Mutating a nanobody against a UEV domain-containing protein

The target is a UEV domain-containing protein from Didymodactylos carnosus: MAKQSQNEIDTMITKVKPKNRDLIRRDIMQALQRPASNLLLKINPYYFNDGSFKDLLCLAGTVAVNYKGNRYNIPIEIWLTDDHPNNPPMCYVKPTPDMYIAASANVESDGHIVIPYLKSWRHPSSDLANLIAQMSDVFGIQPPVYSNPSGANVARTPYPTQGRHI

The starting nanobody, numbered sequentially along its chain: EVQLQASGGGLVQAGGSLRLSCAASGSGYRLLAMAWYRQSPGKERELVAKSSRRQSEIADSVKGRFTISNDAAKNTVDLQMNSLKPEDTAVYYCNAPFRPPPTSPGNVDSVWGQGTQVTVSS

Modelled complex:
Amino acid sequence: MAKQSQNEIDTMITKVKPKNRDLIRRDIMQALQRPASNLLLKINPYYFNDGSFKDLLCLAGTVAVNYKGNRYNIPIEIWLTDDHPNNPPMCYVKPTPDMYIAASANVESDGHIVIPYLKSWRHPSSDLANLIAQMSDVFGIQPPVYSNPSGANVARTPYPTQGRHI
Amino acid sequence: EVQLQASGGGLVQAGGSLRLSCAASGSGYRLLAMAWYRQSPGKERELVAKSSRRQSEIADSVKGRFTISNDAAKNTVDLQMNSLKPEDTAVYYCNAPFRPPPTSPGNVDSVWGQGTQVTVSS
């Protein structure tokens, strides 16, 4: 996939008007330069639990993991708050219809990613590039999704398989 | 499945009023908001108003003339359009974002209703 230009990224940041524009721009650029991931910056509405909504910057795509000798691309979204990087991003696994979330200490049943790096997030030592690296490491040990063997299009979205009897 | 039914369009003279209504029915997915968009020929679809249980947004082009009301108990959203102008002529679409299974705060999709024509004559 073609990478987004710096001008495209700057346009989106200008439209959203986050509080820390220079910091968030640098953090996004470093994250998008990672070769093991295929993420794109988007603007999407985020719906908060209190019933409010706001257009936010979101990194969406996949993060690469190595699990039991095989490479997998895990679909994720990383949502940046208005005050990023002072607050941790809100991160979710985005399962396709032919997969399910495997809840664990690191991912909730609704796909909310809760790994230690996010729990201890603190600017300036925490950043998006290291967050993505931590996701790859953690999910390489215990993947957050498995495909359903009877699901449609299993071969086109290769995820680790967990049989019904395992 | 969620289905949206829009009604209330029609022909009206400039300066007149119309009230559009949208009702959601179907499966048990909880709606995150309900919205009205409009599209004139040759133009892109644009947001007119959006309402959630805590917040409403009205497009600048219609502020002061249009109001949105949401009835979460009935799963309806209404758009009251006053002081209509010929440039308000468009097909109006109801839209509802929701979370499909597997449920995730970041997993948002949307459903669209059939459009309803609003024509404002000068």
């Amino acid at each position: 996939m073609a990478k987004q230009s710096q001008n495209e990224i700057d346009t989106m940041i200008t439209k959203v008007k986050p509080k820390n524009r220079d910091l968030i721009r640098r953090d996004i650029m470093q994250a998008l330069q990672r070769p093991a991931s295929n993420l794109l910056l988007k603007i999407n509405p985020y719906y908060f639990n209190d019933g409010s909504f706001k257009d936010l910057l979101c990194l969406a795509g996949t993060v690469a993991v190595n699990y039991k000798g095989n490479r997998y691309n895990i679909p994720i979204e990383i949502w940046l708050t208005d005050d990023h990087p002072n607050n941790p991003p809100m991160c979710y696994v985005k399962p396709t219809p032919d997969m399910y979330i495997a809840a664990s200490a690191n991912v909730e049943s609704d796909g909310h990613i809760v790994i230690p790096y996010l729990k201890s997030w603190r600017h300036p030592s925490s950043d998006l590039a290291n967050l993505i690296a931590q996701m790859s490491d953690v999910f390489g040990i215990q993947p957050p999704v498995y495909s359903n063997p009877s699901g449609a299009n299993v071969a086109r979205t290769p995820y680790p398989t967990q049989g019904r009897h395992i | 499945e969620v289905q949206l039914q829009a009604s209330g369009g029609g022909l009206v003279q400039a300066g007149g009023s119309l009230r559009l209504s949208c009702a959601a029915s179907g499966s048990g997915y909880r709606l995150l908001a309900m919205a009205w968009y409009r599209q004139s020929p040759g133009k892109e679809r644009e947001l007119v108003a959006k309402s959630s249980r805590r917040q409403s947004e009205i497009a600048d082009s219609v502020k002061g003339r249009f109001t949105i009301s949401n009835d979460a108990a009935k799963n309806t959203v209404d758009l009251q359009m006053n002081s209509l102008k010929p440039e308000d002529t468009a097909v109006y679409y109801c839209n509802a974002p929701f979370r499909p299974p597997p449920t995730s705060p970041g997993n948002v999709d949307s459903v669209w209703g059939q459009g309803t024509q609003v024509t404002v004559s000068s």

All structures and changes in binding here are computed, not measured.

Round 1. The binder's Ser52 hydrogen-bonds to the target's Gly51 backbone and touches its Phe53, while binder Pro105 rests on target Tyr92 and Asp110. If I introduce S52D and P105G, does binding go down?

Result: Yes, predicted binding drops sharply, and the starting design stays. No reliable pose emerges. Aspartate may sit poorly beside an aromatic ring, or glycine may loosen CDR3.

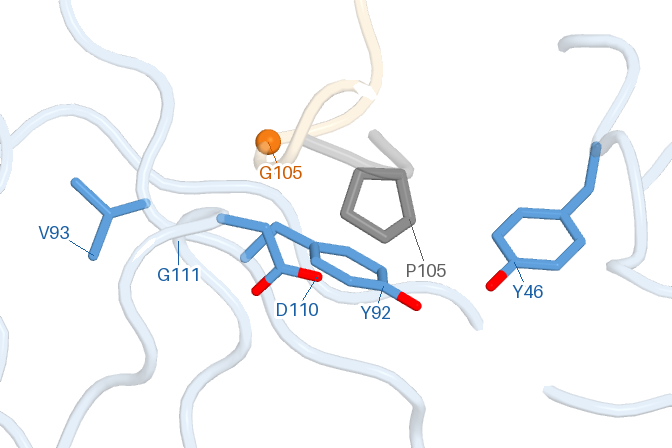
P105G on the earlier pose near target Tyr92 and Asp110, with the old side chain gray, the new orange and target residues blue. In every panel, a dashed line is a polar contact in that particular model; the text counts only contacts that most of the models share.

Round 2. Binder Leu32 lies against target Tyr47, and binder Asn107 grazes target Lys94. How do L32M and N107K alter the interaction?

Result: The predicted interaction is greatly diminished, with no settled placement. The new lysine may repel target Lys94, though methionine could also contribute.

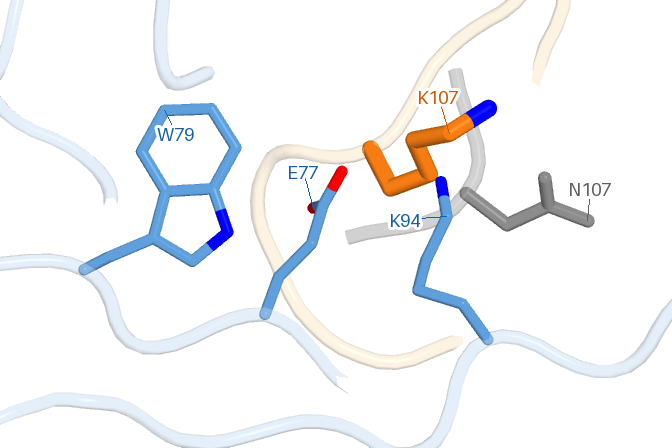
N107K on the earlier pose, near target Glu77, Trp79 and Lys94.

Round 3. Binder Lys50, Arg99 and Val108 all meet target Tyr47, the first two through hydrogen bonds. Imagine a version with K50V, R99Y and V108M: how would its affinity compare?

Result: Predicted affinity is much lower, and the pose is uncertain. Losing the hydrogen bonds to that tyrosine is a plausible cause.

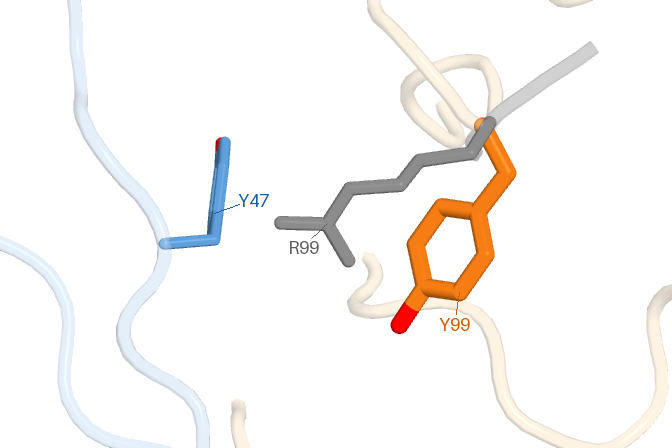
R99Y on the earlier pose, beside target Tyr47.

Round 4. Binder Lys50 bonds to target Tyr47 and touches target Phe53, while binder Arg99 bonds to that tyrosine's backbone. Do K50T and R99H reduce binding?

Result: Yes, they greatly reduce predicted binding, leaving no dependable pose. Both replacements can form hydrogen bonds but may be too short to reach.

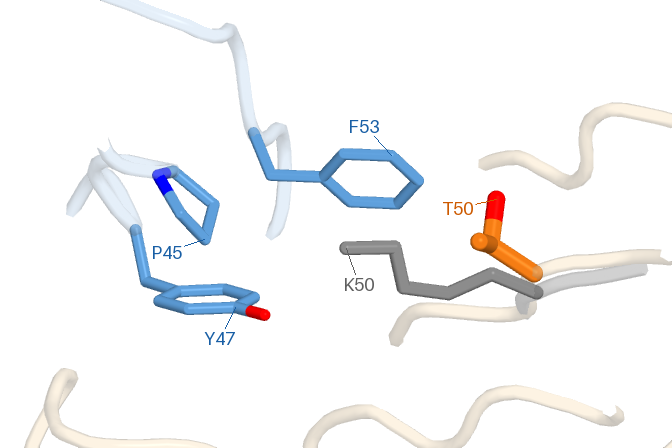
K50T on the earlier pose, near target Pro45, Tyr47 and Phe53.

Round 5. Binder Ser52 bonds to target Gly51, and binder Arg54 forms a salt bridge with target Asp50. For the S52Q and R54W variant, which way does binding move?

Result: Steeply downward in the prediction, with no clear binding mode. The bulkier side chains may crowd this stretch of the target, and tryptophan cannot pair charges.

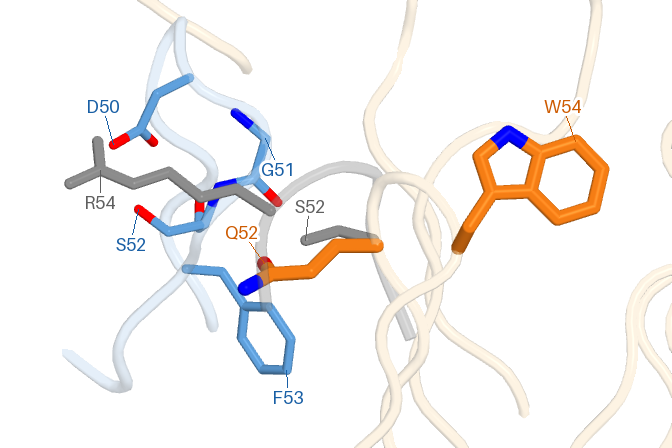
S52Q and R54W with target Asp50, Gly51, Ser52 and Phe53.

Round 6. Binder Gln55 touches target Phe53 and bonds to its backbone, while binder Pro97 sits against target Tyr47. Were the binder to carry Q55A and P97K, how would it fare?

Result: Likely far worse, with no trustworthy modelled pose. Alanine's side chain cannot hydrogen-bond, and replacing proline may unsettle the base of CDR3.

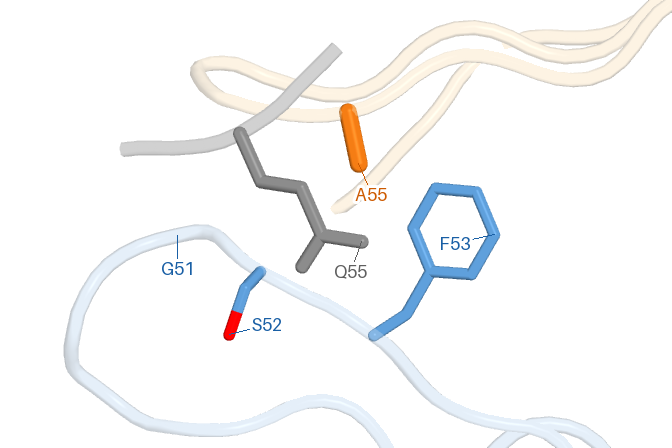
Q55A with target Gly51, Ser52 and Phe53.

Round 7. Binder Leu32 and, faintly, Ala33 touch target Tyr47, while binder Pro105 meets target Tyr92 and Asp110. If I introduce L32I, A33P and P105E, does binding go down?

Result: Yes, predicted binding falls a long way, and the pose is unresolved. Proline may distort CDR1, or glutamate may repel target Asp110.

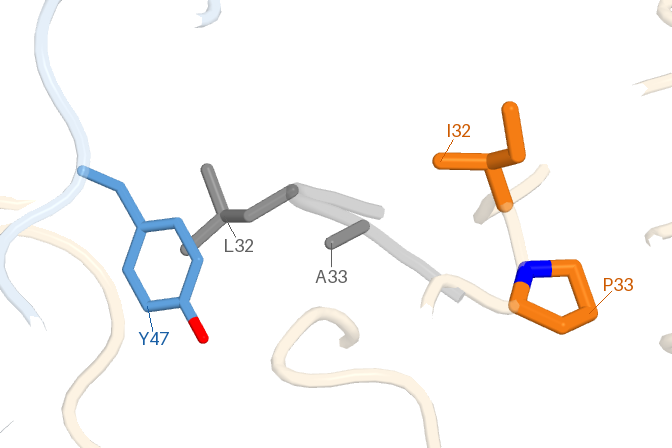
L32I and A33P on the earlier pose, beside target Tyr47.

Round 8. Binder Ala33 brushes target Tyr47, binder Ser52 meets target Gly51 and Phe53, and the binder's Gly106 backbone bonds to target Lys94. How do A33P, S52N and G106E alter the interaction?

Result: The computed interaction is much weaker. Without a credible pose, contacts cannot show which mutation is responsible.

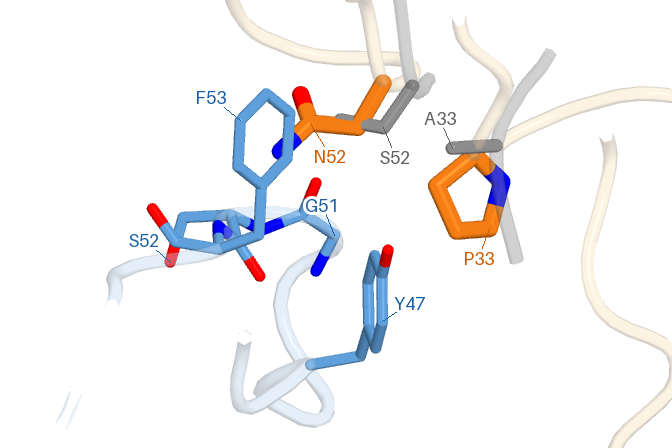
S52N and A33P on the earlier pose, near target Tyr47, Gly51 and Phe53.

Round 9. Binder Ser104 bonds to the backbone of target Asp110, a residue that binder Pro105 also touches. How would affinity compare with S104R and P105R?

Result: Predicted affinity is lower than for the starting design, and placement is uncertain. Arginines might attract the aspartate, but perhaps not enough to offset a disturbed loop.

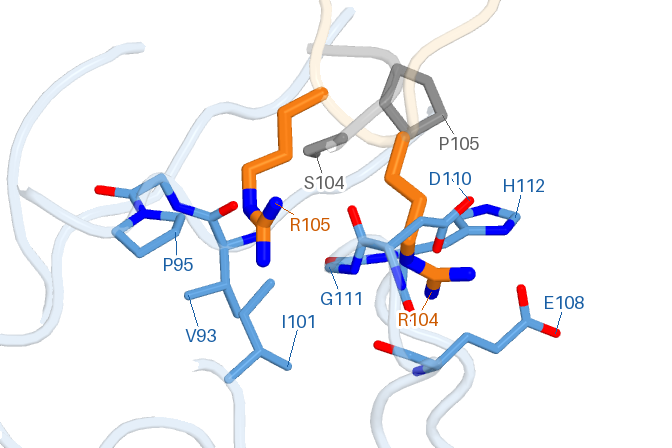
S104R and P105R on the earlier pose, near target Lys94, Glu108 and Asp110.

Round 10. Binder Arg53 bonds to the backbone of target Asn49, and binder Gly106 uses its own backbone to bond to target Lys94. Do R53K and G106T reduce binding?

Result: No, they increase predicted binding, and this becomes the best design so far. Binder Lys53 makes no lasting contact. Binder Thr106 keeps the backbone bond, adds hydrogen bonds to target Glu77 and Lys94, and nestles against target Tyr46, Trp79 and Tyr92. The pose shifts, pressing binder Lys50 against target Tyr47 and binder Arg54 against target Ser52. Threonine's methyl and hydroxyl plausibly suit this aromatic and charged patch, though neither mutation is tested alone.

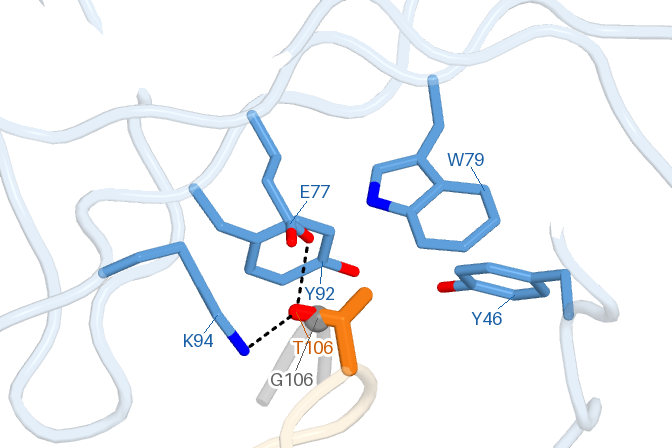
G106T with target Tyr46, Glu77, Trp79, Tyr92 and Lys94.

Round 11. Binder Ser52 and Glu57 touch target Phe53, while binder Pro105 meets target Tyr92 and Asp110. With S52T, E57Q and P105V added, which way does binding move?

Result: Downward in the prediction, so these mutations are dropped. Binder Thr52 and Gln57 preserve their predecessors' contacts, but Val105 loses target Asp110. The pose moves, breaking the hydrogen bond from binder Ser104 to target Asp110 and one from binder Thr106 to target Lys94. Binder Lys50 also loses its packing against target Tyr47. Proline may have been holding CDR3 in shape.

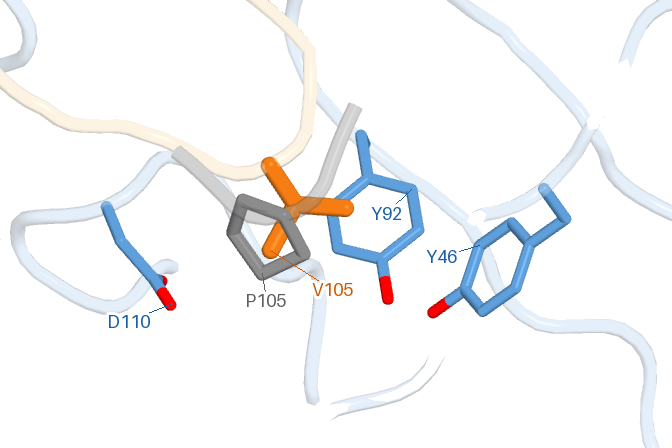
P105V with target Tyr46, Tyr92 and Asp110.

Round 12. Binder Leu32 contacts target Tyr47, and binder Thr106 sits among target Tyr46, Trp79 and Tyr92. Were the binder to carry L32F and T106Y, how would it fare?

Result: Likely far worse than the best design so far, with no convincing modelled complex. Either new ring may be too large for its site.

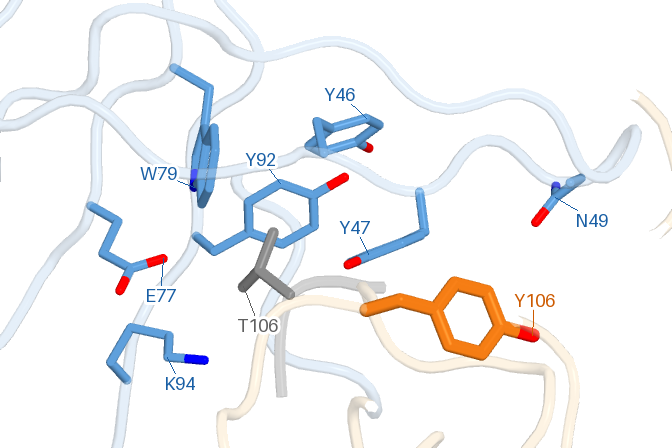
T106Y on the earlier pose, near target Tyr46, Glu77, Trp79 and Tyr92.

Round 13. Binder Arg54 pairs with target Asp50, while binder Arg99 and Ser104 bond to the backbones of target Tyr47 and Asp110, respectively. If I introduce R54N, R99A and S104M, does binding go down?

Result: Yes, predicted binding plunges, and no firm pose remains. Giving up several polar anchors together probably costs too much.

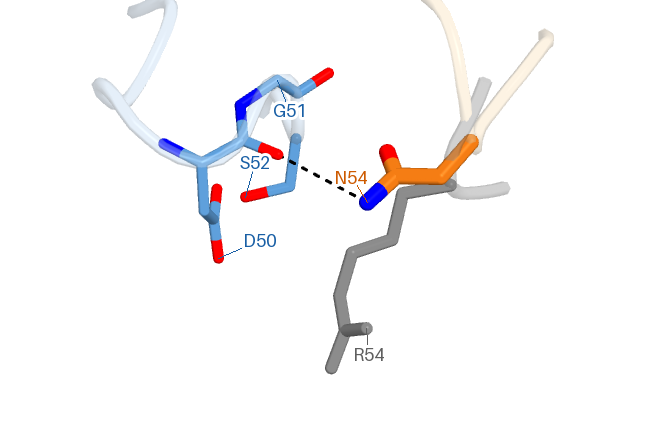
R54N with target Asp50, Gly51 and Ser52.

Round 14. Binder Arg54 forms its salt bridge with target Asp50, binder Gln55 meets target Ser52 and Phe53, and binder Glu57 leans on that phenylalanine. How do R54K, Q55S and E57I alter the interaction?

Result: The predicted interaction is enhanced, and all three are carried forward. Binder Lys54 lacks the salt bridge but still touches target Asp50 and Ser52, and bonds backbone to backbone with target Gly51. Binder Ser55 retains glutamine's contacts, including the bond to the target's Phe53 backbone, and binder Ile57 rests on the same residue. Isoleucine may suit an aromatic neighbour better than glutamate does, and serine may be easier to hold still than glutamine, but their contributions cannot be separated.

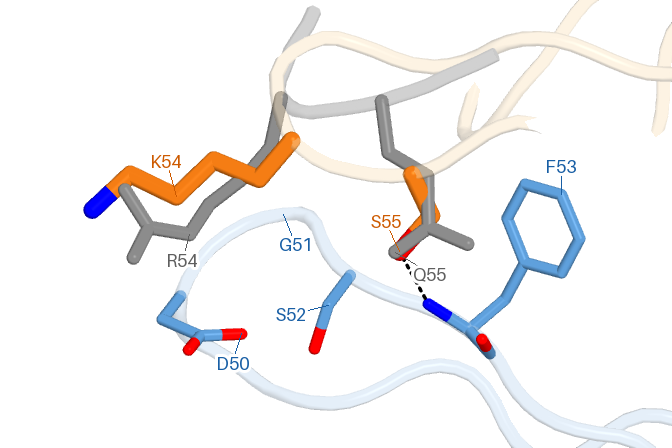
R54K and Q55S with target Asp50, Gly51, Ser52 and Phe53.

Round 15. Binder Lys50 bonds to target Tyr47, binder Ser51 skims target Phe53, and binder Lys54 lies along target Asp50 to Ser52. Imagine adding K50I, S51W and K54R: how would affinity compare?

Result: Expected affinity is much lower, with no reliable pose. Earlier designs accommodate arginine at 54, so the lost Lys50 bond or the bulky tryptophan seems the likelier cause.

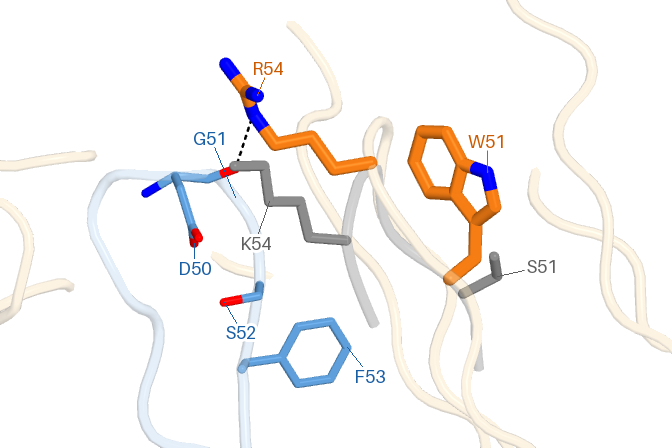
K54R and S51W on the earlier pose, near target Asp50 and Phe53.

Round 16. Binder Leu32 and Val108 rest against target Tyr47, and binder Pro105 against target Tyr92 and Asp110. Do L32I, P105V and V108Y reduce binding?

Result: Yes, predicted binding is greatly reduced, and the placement is doubtful. Tyrosine may overcrowd the site, or CDR3 may again miss its proline.

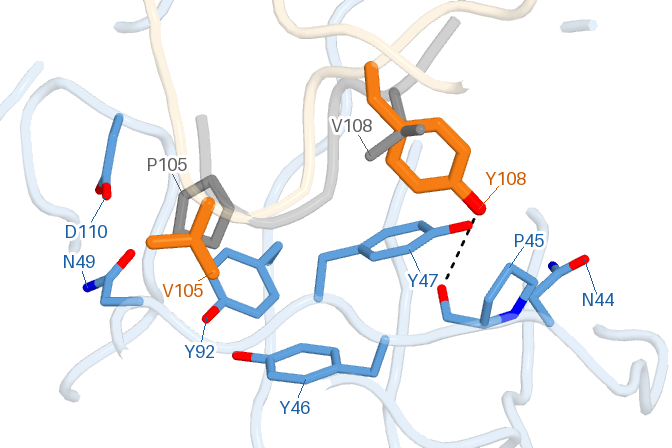
P105V and V108Y on the earlier pose, near target Tyr47, Tyr92 and Asp110.

The best design overall comes from round 14 and carries R53K, R54K, Q55S, E57I and G106T. It is predicted to be far better than the start, with moderate confidence in its interface: EVQLQASGGGLVQAGGSLRLSCAASGSGYRLLAMAWYRQSPGKERELVAKSSKKSSIIADSVKGRFTISNDAAKNTVDLQMNSLKPEDTAVYYCNAPFRPPPTSPTNVDSVWGQGTQVTVSS

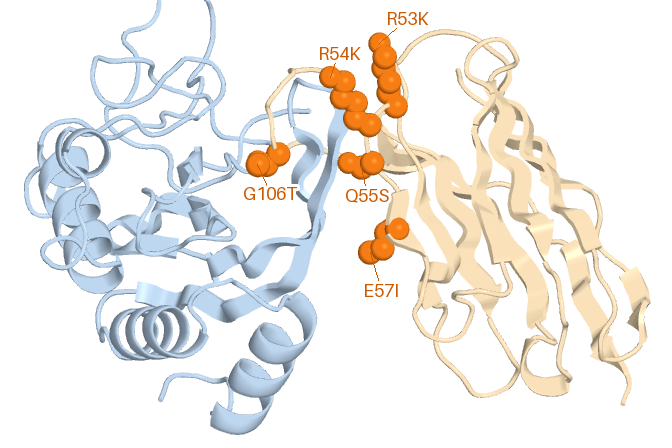
The final complex, with the target pale blue, the binder pale orange and side chains that differ from the start as orange spheres.

What does this target want from a binder? The predictions favor a close fit around its Tyr47 and Phe53. The tyrosine takes nonpolar packing from binder Leu32, Pro97 and Val108, plus hydrogen bonds from the long side chains of Lys50 and Arg99. The phenylalanine takes nonpolar Ala33 and Ile57 from the binder, whose small Ser52 and Ser55 bond to the nearby target backbone. A salt bridge from binder position 54 appears dispensable.

In CDR3, the predictions favor Ser104 reaching the target's Asp110 backbone, a rigid Pro105, and a compact, partly polar Thr106 that meets both the target's aromatic rings and its Glu77 and Lys94.

They disfavor replacing binder Leu32, Lys50, Arg99 or Pro105, enlarging binder Ser52, and placing large rings at binder positions 51, 106 or 108. Because every round combines mutations, these preferences are inferences about each position.